The binder covered a largely nonpolar surface of an excisionase family DNA binding protein from Actinomycetes, where a helix lies beside an exposed strand. Loops and a further helix, rich in charged residues, border this patch.

Target sequence: MATELVSQGKSLLVEAKERRQATELFAALAGHPERLAVESEERSVGLPPELARILATVVEVMARGGSVTIGSLPEELTTTVAAEQLGVSRPTLMKMIQTGEIPSHRKGTHHRLKLTDVLAFKRARIERQRKAFDELRALEEELDEN

Starting binder, a 66-residue minibinder: MTLKEFLDILLEMAALMAKAEEVEVERDGNTVIFSITYRDEDDGEEKTRYYFIEVNDPNGLLPFDQ

Modelled complex:
Amino acid sequence: MATELVSQGKSLLVEAKERRQATELFAALAGHPERLAVESEERSVGLPPELARILATVVEVMARGGSVTIGSLPEELTTTVAAEQLGVSRPTLMKMIQTGEIPSHRKGTHHRLKLTDVLAFKRARIERQRKAFDELRALEEELDEN
Amino acid sequence: MTLKEFLDILLEMAALMAKAEEVEVERDGNTVIFSITYRDEDDGEEKTRYYFIEVNDPNGLLPFDQ
């Protein structure tokens, strides 16, 4: 059973009405994301520039018939969630914690991992794989020359 | 989720970003991660809240890929 980030995010329901609204909004923005604002009956809140630019892109994707998912991630993850993020079994993650391969701390009887440590581990693993692949390819080139 | 629920999350993000000490935005193909660092008023500790926005372009485009 593949478990991904989906459990931490929810997709916005986009029907024909919402798609039409996105098309009209995209046209009205005319490449100016700073025109985006979010309103309640009490006030209008302008969006920080970086958020406005991302949302302009989201509106464009929705206008094309795409979908959007939004969610939050906690600063600290349970071992179950961290294992899902790393693509390993929970027992494998526990071995990694026990050997010190990945940082963790205890909260009562349970281990917790910082999201940033988990993301850093994923990035480092990808980089090691890339380097190993490049080294293998270089060796193969030397052998083929003979 | 409904459009209202989506807009409520955006309002939460905007409010947190307005008081944040640091905001980092990481783009990765079809996903963006916002890292919002702020000082919690209850305990005075620095904390970071993470939000992600993921899109599924019907043509397979990666609109956040640089």

The binder's third strand paired with the target's backbone from S67 to L73, while its helix lay against target L12, P48, L51 and L55. All structures and binding outcomes here were predicted by computation, and none was measured. Each candidate was compared with the baseline, the best design up to that point. Substitutions always refer to the binder.

## Candidate 1

M17→Y + F34→V + Y50→T + E54→Q ranked lower than the starting design. In the binder's second strand, F34 had covered target E50, L51 and I54, whereas valine only grazed I54. In the third strand, T50 kept the backbone hydrogen bond to target L73 but lost packing against L73, E75 and T116. The helix's Y17 also lost target L51. Shrinking two aromatic side chains plausibly cost buried surface, although neither change was tested alone.

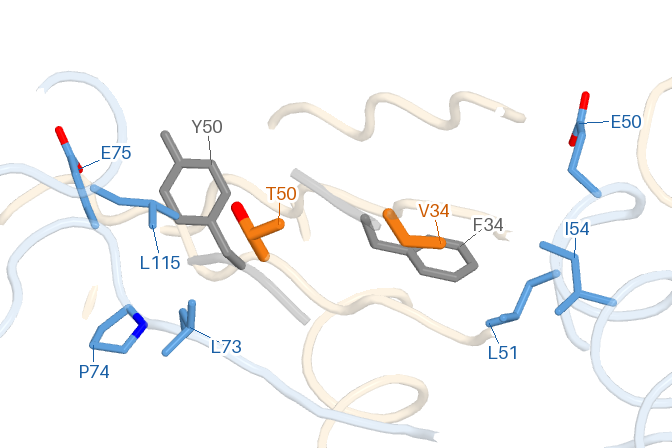
Y50→T and F34→V near target E50, L51, I54, L73 and L115, with old side chains gray, new ones orange and target residues blue. Throughout, dashed lines are the polar contacts of just the one model drawn; the text goes by what most predictions agree on, which may be fewer bonds.

## Candidate 2

L3→F + V32→A left predicted affinity about the same. At the start of the helix, phenylalanine met target L12 as leucine had, and in the second strand alanine still reached target I54. Both sites seemed to tolerate a change in nonpolar size.

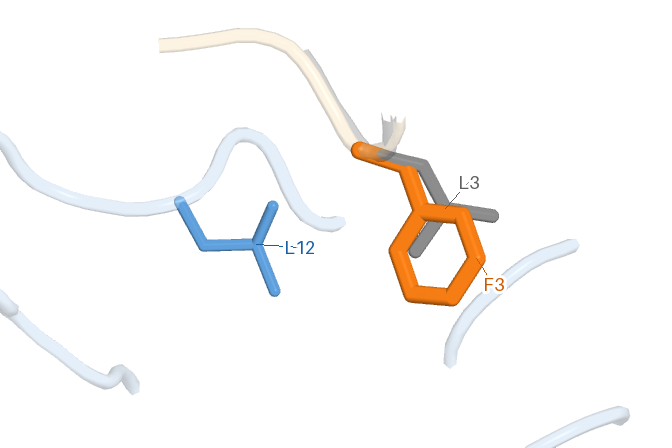
L3→F beside target L12.

## Candidate 3

L11→I + Y50→F + D57→V + L61→F ranked level with the baseline. F50 reproduced the tyrosine's contacts, suggesting that the hydroxyl contributed little. I11 kept target V38 but lost V45. In the binder's tail, V57 traded a salt bridge with target R64 for packing on V61, and F61 found no steady partner.

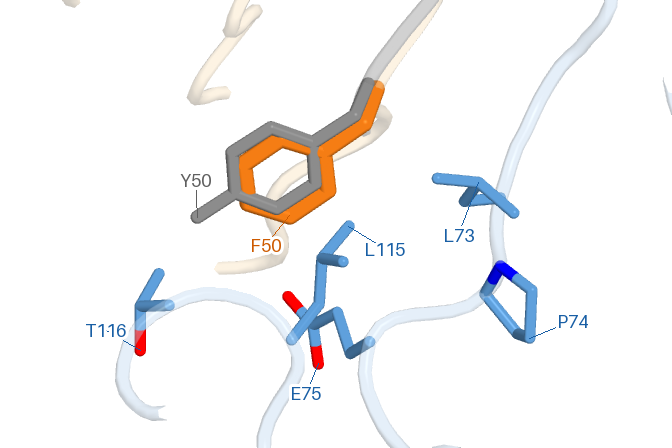
Y50→F among target L73, E75, L115 and T116.

## Candidate 4

L3→M + F6→L + R27→Q + F34→G was predicted to weaken binding sharply. From the helix, F6 had spanned target L12, L55, V68 and I70; leucine reached only I70. Glycine removed the packing at position 34 entirely. M3 moved from target L12 to E18 and M62, and Q27 made no lasting contact. Losing both rings from the nonpolar patch was the likeliest cause.

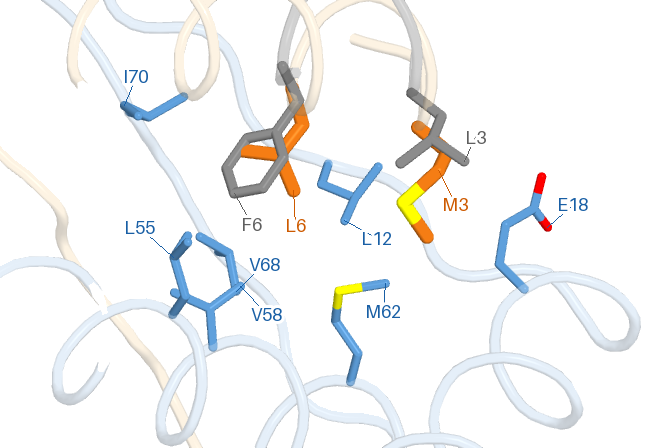
F6→L and L3→M with target L12, E18, L55, M62, V68 and I70.

## Candidate 5

With R49→L + E54→D + V55→L + N56→R, predicted affinity was essentially unchanged. All four lay in the third strand. D54 and R56 preserved the hydrogen bonds to target T69 and S67, which use the backbone and so can survive a side-chain swap. L49 gave up a hydrogen bond to target S72, while L55 added target T57 to its neighbors.

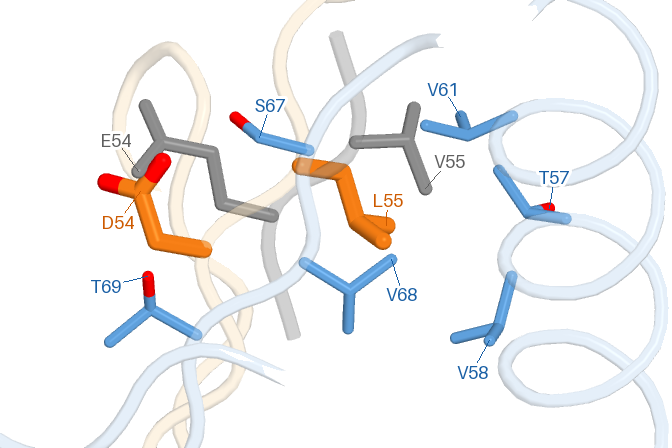
V55→L and E54→D near target T57, V58, V61, V68 and T69.

## Candidate 6

M1→T + R49→S + N56→Y + P63→T ranked about the same as the baseline. Threonine at the N-terminus stayed against target K10 and S11, but lost L12, I70 and the backbone bonds to S11 and L13. S49 and T63 also shed contacts, while Y56 kept its strand pairing. Binder L10 and M13 moved onto target I70, perhaps compensating.

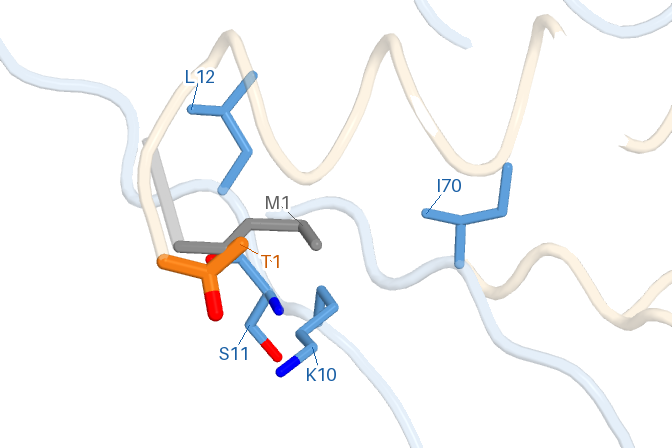
M1→T beside target K10, S11, L12 and I70.

## Candidate 7

Y50→F + E54→R made no clear difference to predicted binding. F50 again matched the tyrosine's packing, and R54 retained the backbone bond to target T69 despite the reversed charge. A salt bridge appeared between binder E24 and target R123, with no evident net benefit.

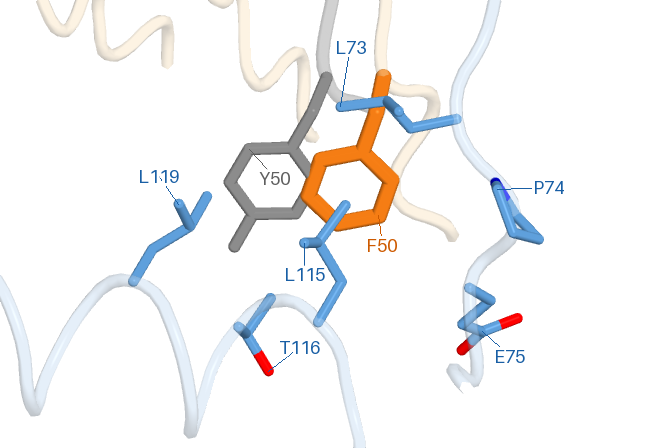
Y50→F near target L73, E75, L115 and L119.

## Candidate 8

L10→K + V23→Y + T48→D + I53→T ranked far lower, and the binder could not be placed on the target with confidence. Previously, binder L10 had rested on target L55 and binder I53 on target I70, while V23 and T48 had contributed little contact. Putting charged and polar groups into that greasy region may have disrupted the interface or the binder's fold, but no reliable structure was available to check.

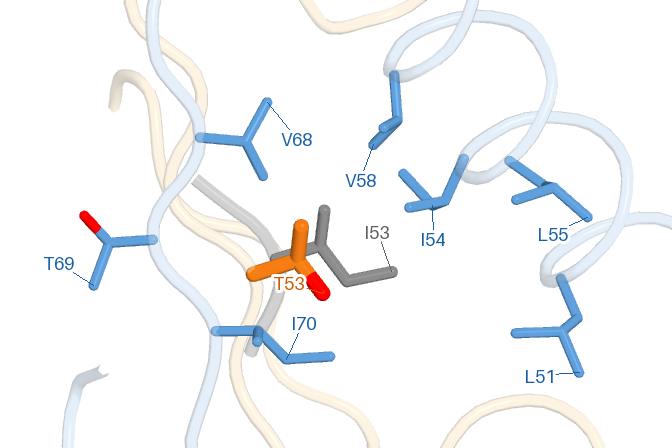
I53→T with target L51, I54, L55, V68 and I70.

## Candidate 9

E26→V + E54→R was predicted to strengthen binding and became the baseline. In the first strand, E26 had formed a salt bridge with target R123. Valine instead packed on target L119, while binder E24 took over R123 and binder D28 paired with K122. This arrangement plausibly added nonpolar contact without sacrificing charge pairing. R54 gained side-chain contact with target T69, but its presence in the neutral candidate 7 made V26 the likelier contributor.

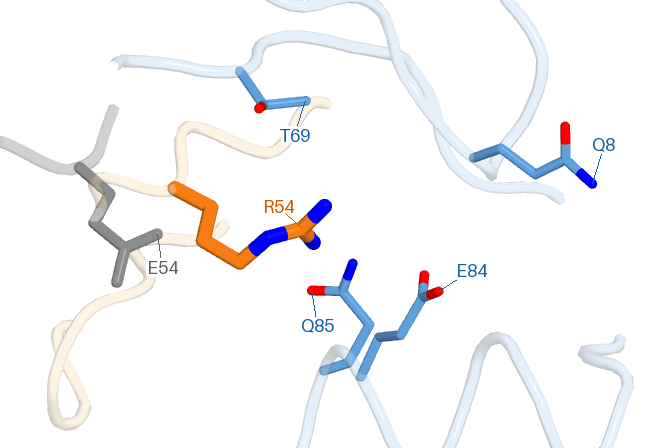
E54→R near target Q8, T69, E84 and Q85.

## Candidate 10

Predicted affinity was higher again with R27→N + F34→Y + Y50→H + V55→I, and all four were carried forward. H50 kept the backbone bond to target L73 and the packing on L73 and L115, and added a hydrogen bond to E75. A small polar ring suits this boundary between leucines and an acid, which may explain the gain. The other substitutions reduced contact: N27 and Y34 left target I54, and I55 kept V61 but lost V58 and V68.

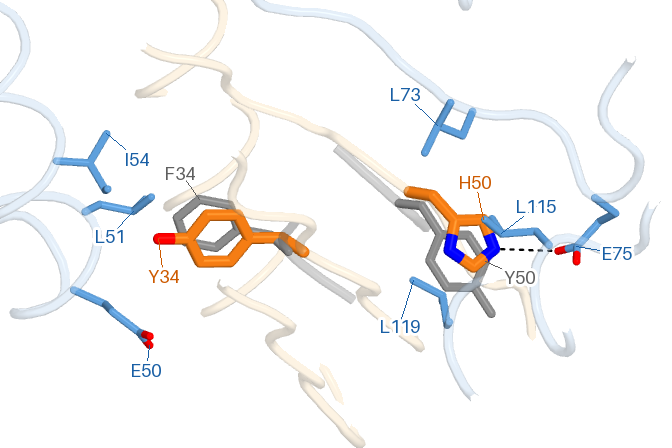
Y50→H and F34→Y with target L51, I54, L73, E75 and L115.

## Candidate 11

L3→R + Y51→N ranked lower. Arginine exchanged packing on target L12 and M62 for a salt bridge with E18. In the third strand, asparagine exchanged packing on target L5 for a hydrogen bond to the G71 backbone. Binder M1 also lost its backbone bonds and its contact with target I70. The new polar interactions, which must compete with water, apparently did not repay these losses.

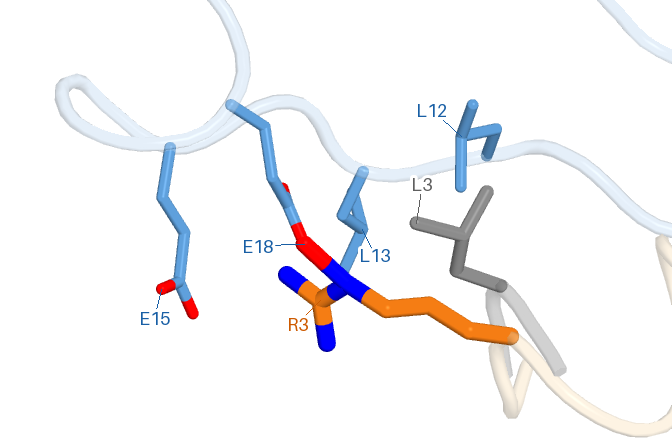
L3→R near target L12, L13, E15 and E18, with the old binder laid onto the new pose.

## Candidate 12

L10→I + P63→L raised predicted affinity and became the baseline. In the helix, position 10 switched from target L55 to L51, remaining in nonpolar surroundings. L63 only brushed target T57, where proline had lacked a steady contact. Elsewhere, binder L7, V32 and F52 gained target V38, I54 and Q85, respectively, while A14 and M17 lost some packing. A subtle reseating may have helped, but the contacts offered no single explanation.

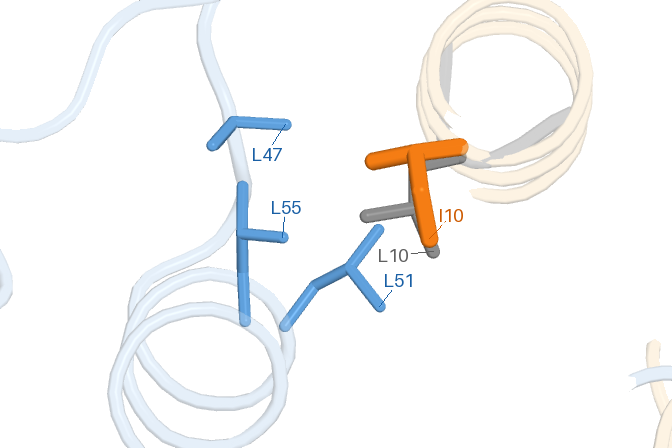
L10→I near target L47, L51 and L55.

## Candidate 13

For F6→H + P58→A, predicted affinity was much lower. The pose shifted, with histidine hydrogen bonding to the backbone of target K10 and V68 and losing phenylalanine's packing on V58 and V68. Binder M1 lost its backbone bonds, and in the tail A58 retained target G65 but not R64 or G66. Together with candidate 4, this suggested that position 6 needs both bulk and nonpolar character, though it was never changed alone.

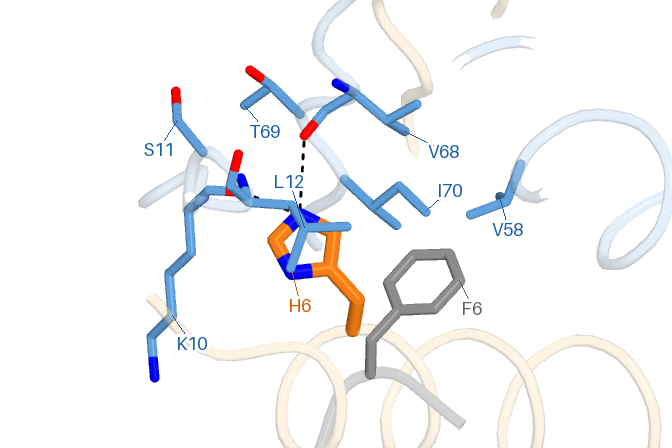
F6→H among target K10, L12, V58, V68 and I70.

## Candidate 14

Y34→F + F64→L ranked on a par with the baseline. F34 covered target L51 and I54 as tyrosine had, and also touched E50. Near the C-terminus, L64 kept target I54 and T57 but lost V58. Neither the hydroxyl at 34 nor the ring at 64 appeared essential.

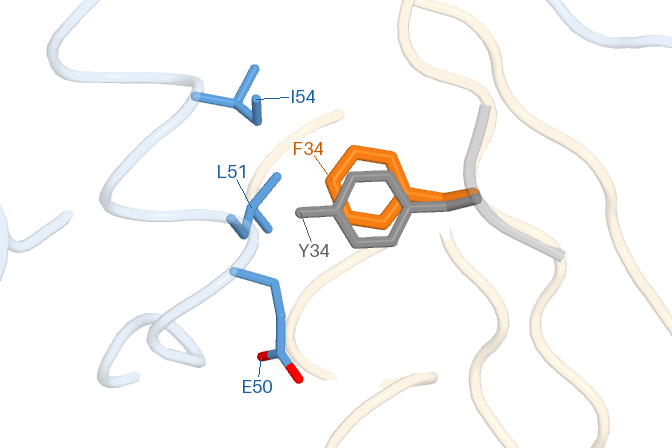
Y34→F against target E50, L51 and I54.

## Candidate 15

M1→H + I10→M was predicted to weaken binding greatly. M1 had packed on target K10, L12 and I70 and bonded to the backbone of S11 and L13; histidine held none of these. M10 added target I54 and I70, but binder L7, I9 and V32 lost contacts. Complete release of the N-terminus may have mattered, since the tolerated threonine in candidate 6 had remained partly attached. Crowding by M10 could not be excluded.

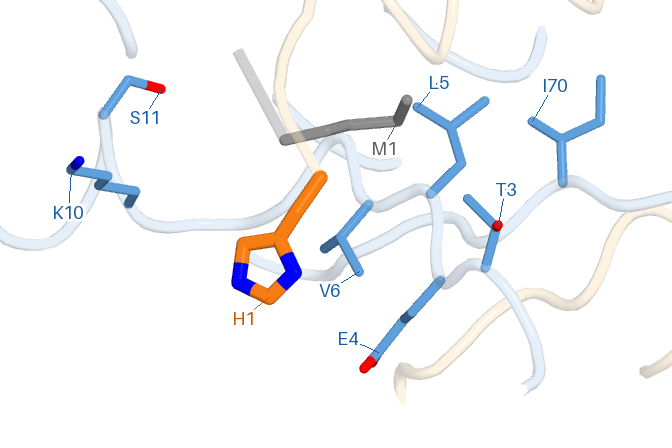
M1→H near target T3, L5, K10, S11 and I70.

## Candidate 16

H50→L + F64→L ranked far below the baseline. L50 still packed on target L73 and L115, but lost both the hydrogen bond to E75 and the backbone bond to L73. Nearby, binder F52 left target G9 and Q85, and L64 retained only target T57. Because F64→L had been tolerated in candidate 14, suspicion fell mainly on position 50, where a flat ring may help seat the end of the strand.

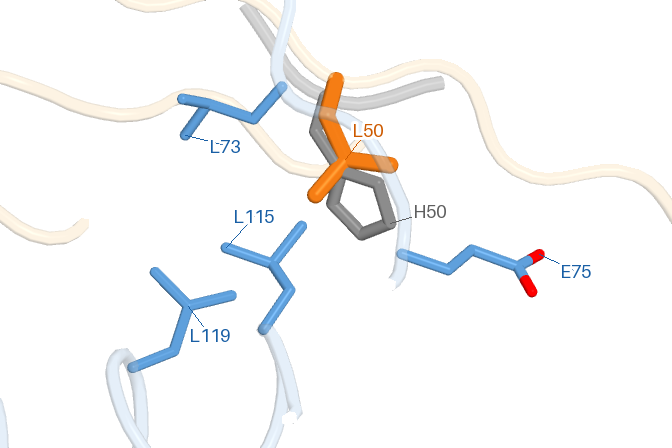
H50→L with target L73, E75, L115 and L119.

## Candidate 17

L7→A + Y34→F left predicted affinity roughly where it was. Alanine in the helix scarcely reached target V38, which leucine had packed against, while F34 preserved the contacts with target L51 and I54. The V38 contact seemed dispensable, or was offset as binder F6 and I10 gained target L55.

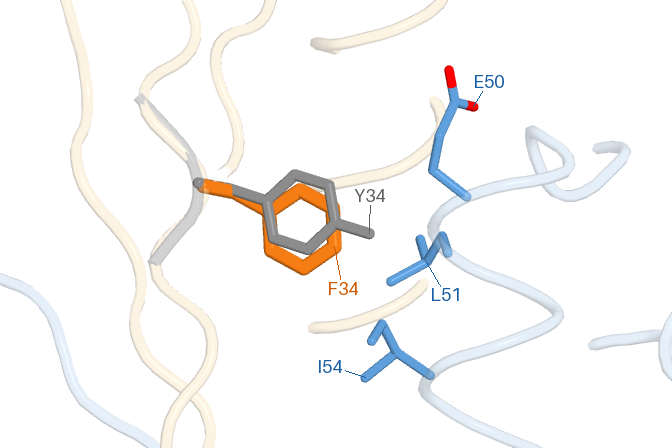
Y34→F beside target E50, L51 and I54.

## The resulting design

Candidate 12 was the best overall. It ranked far higher than the starting design, with a confidently predicted interface, and carried L10→I + E26→V + R27→N + F34→Y + Y50→H + E54→R + V55→I + P63→L.

Final binder: MTLKEFLDIILEMAALMAKAEEVEVVNDGNTVIYSITYRDEDDGEEKTRHYFIRINDPNGLLLFDQ

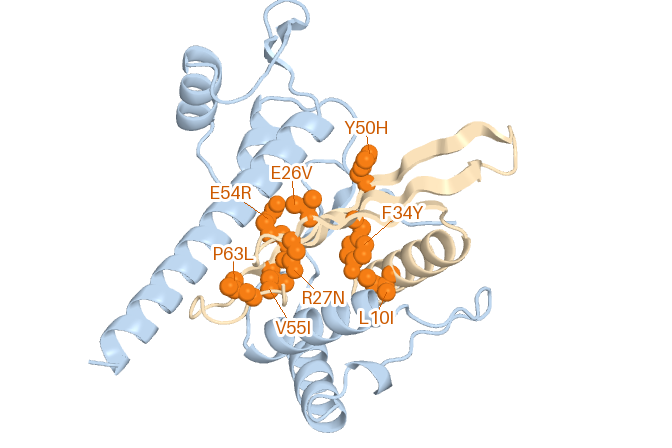
The final complex, with the target pale blue, the binder pale orange and side chains that differ from the start shown as orange spheres.

## What the target wants

The predictions favored a strand paired with target S67, T69, G71 and L73, flanked by nonpolar packing. Binder positions 54 and 56 accepted varied side chains while keeping their backbone bonds. Position 50 favored a ring, with histidine able to reach target E75. F52 and I53 lay over the target strand, although F52 was never varied.

On the nonpolar patch, the favored residues were phenylalanine at binder position 6 against target L12, V58, V68 and I70, isoleucine or leucine at 10, and phenylalanine or tyrosine at 34 against target L51 and I54. At the edges, the models preferred an attached N-terminus, a nonpolar residue at 3, and valine at 26 on target L119, flanked by acidic residues pairing with K122 and R123.

The predictions argued against small side chains at 34, leucine or histidine at 6, threonine or leucine at 50, and trading nonpolar packing for polar contacts at 3, 10, 51 or 53. Because every candidate combined substitutions, these preferences for individual positions remain inferences.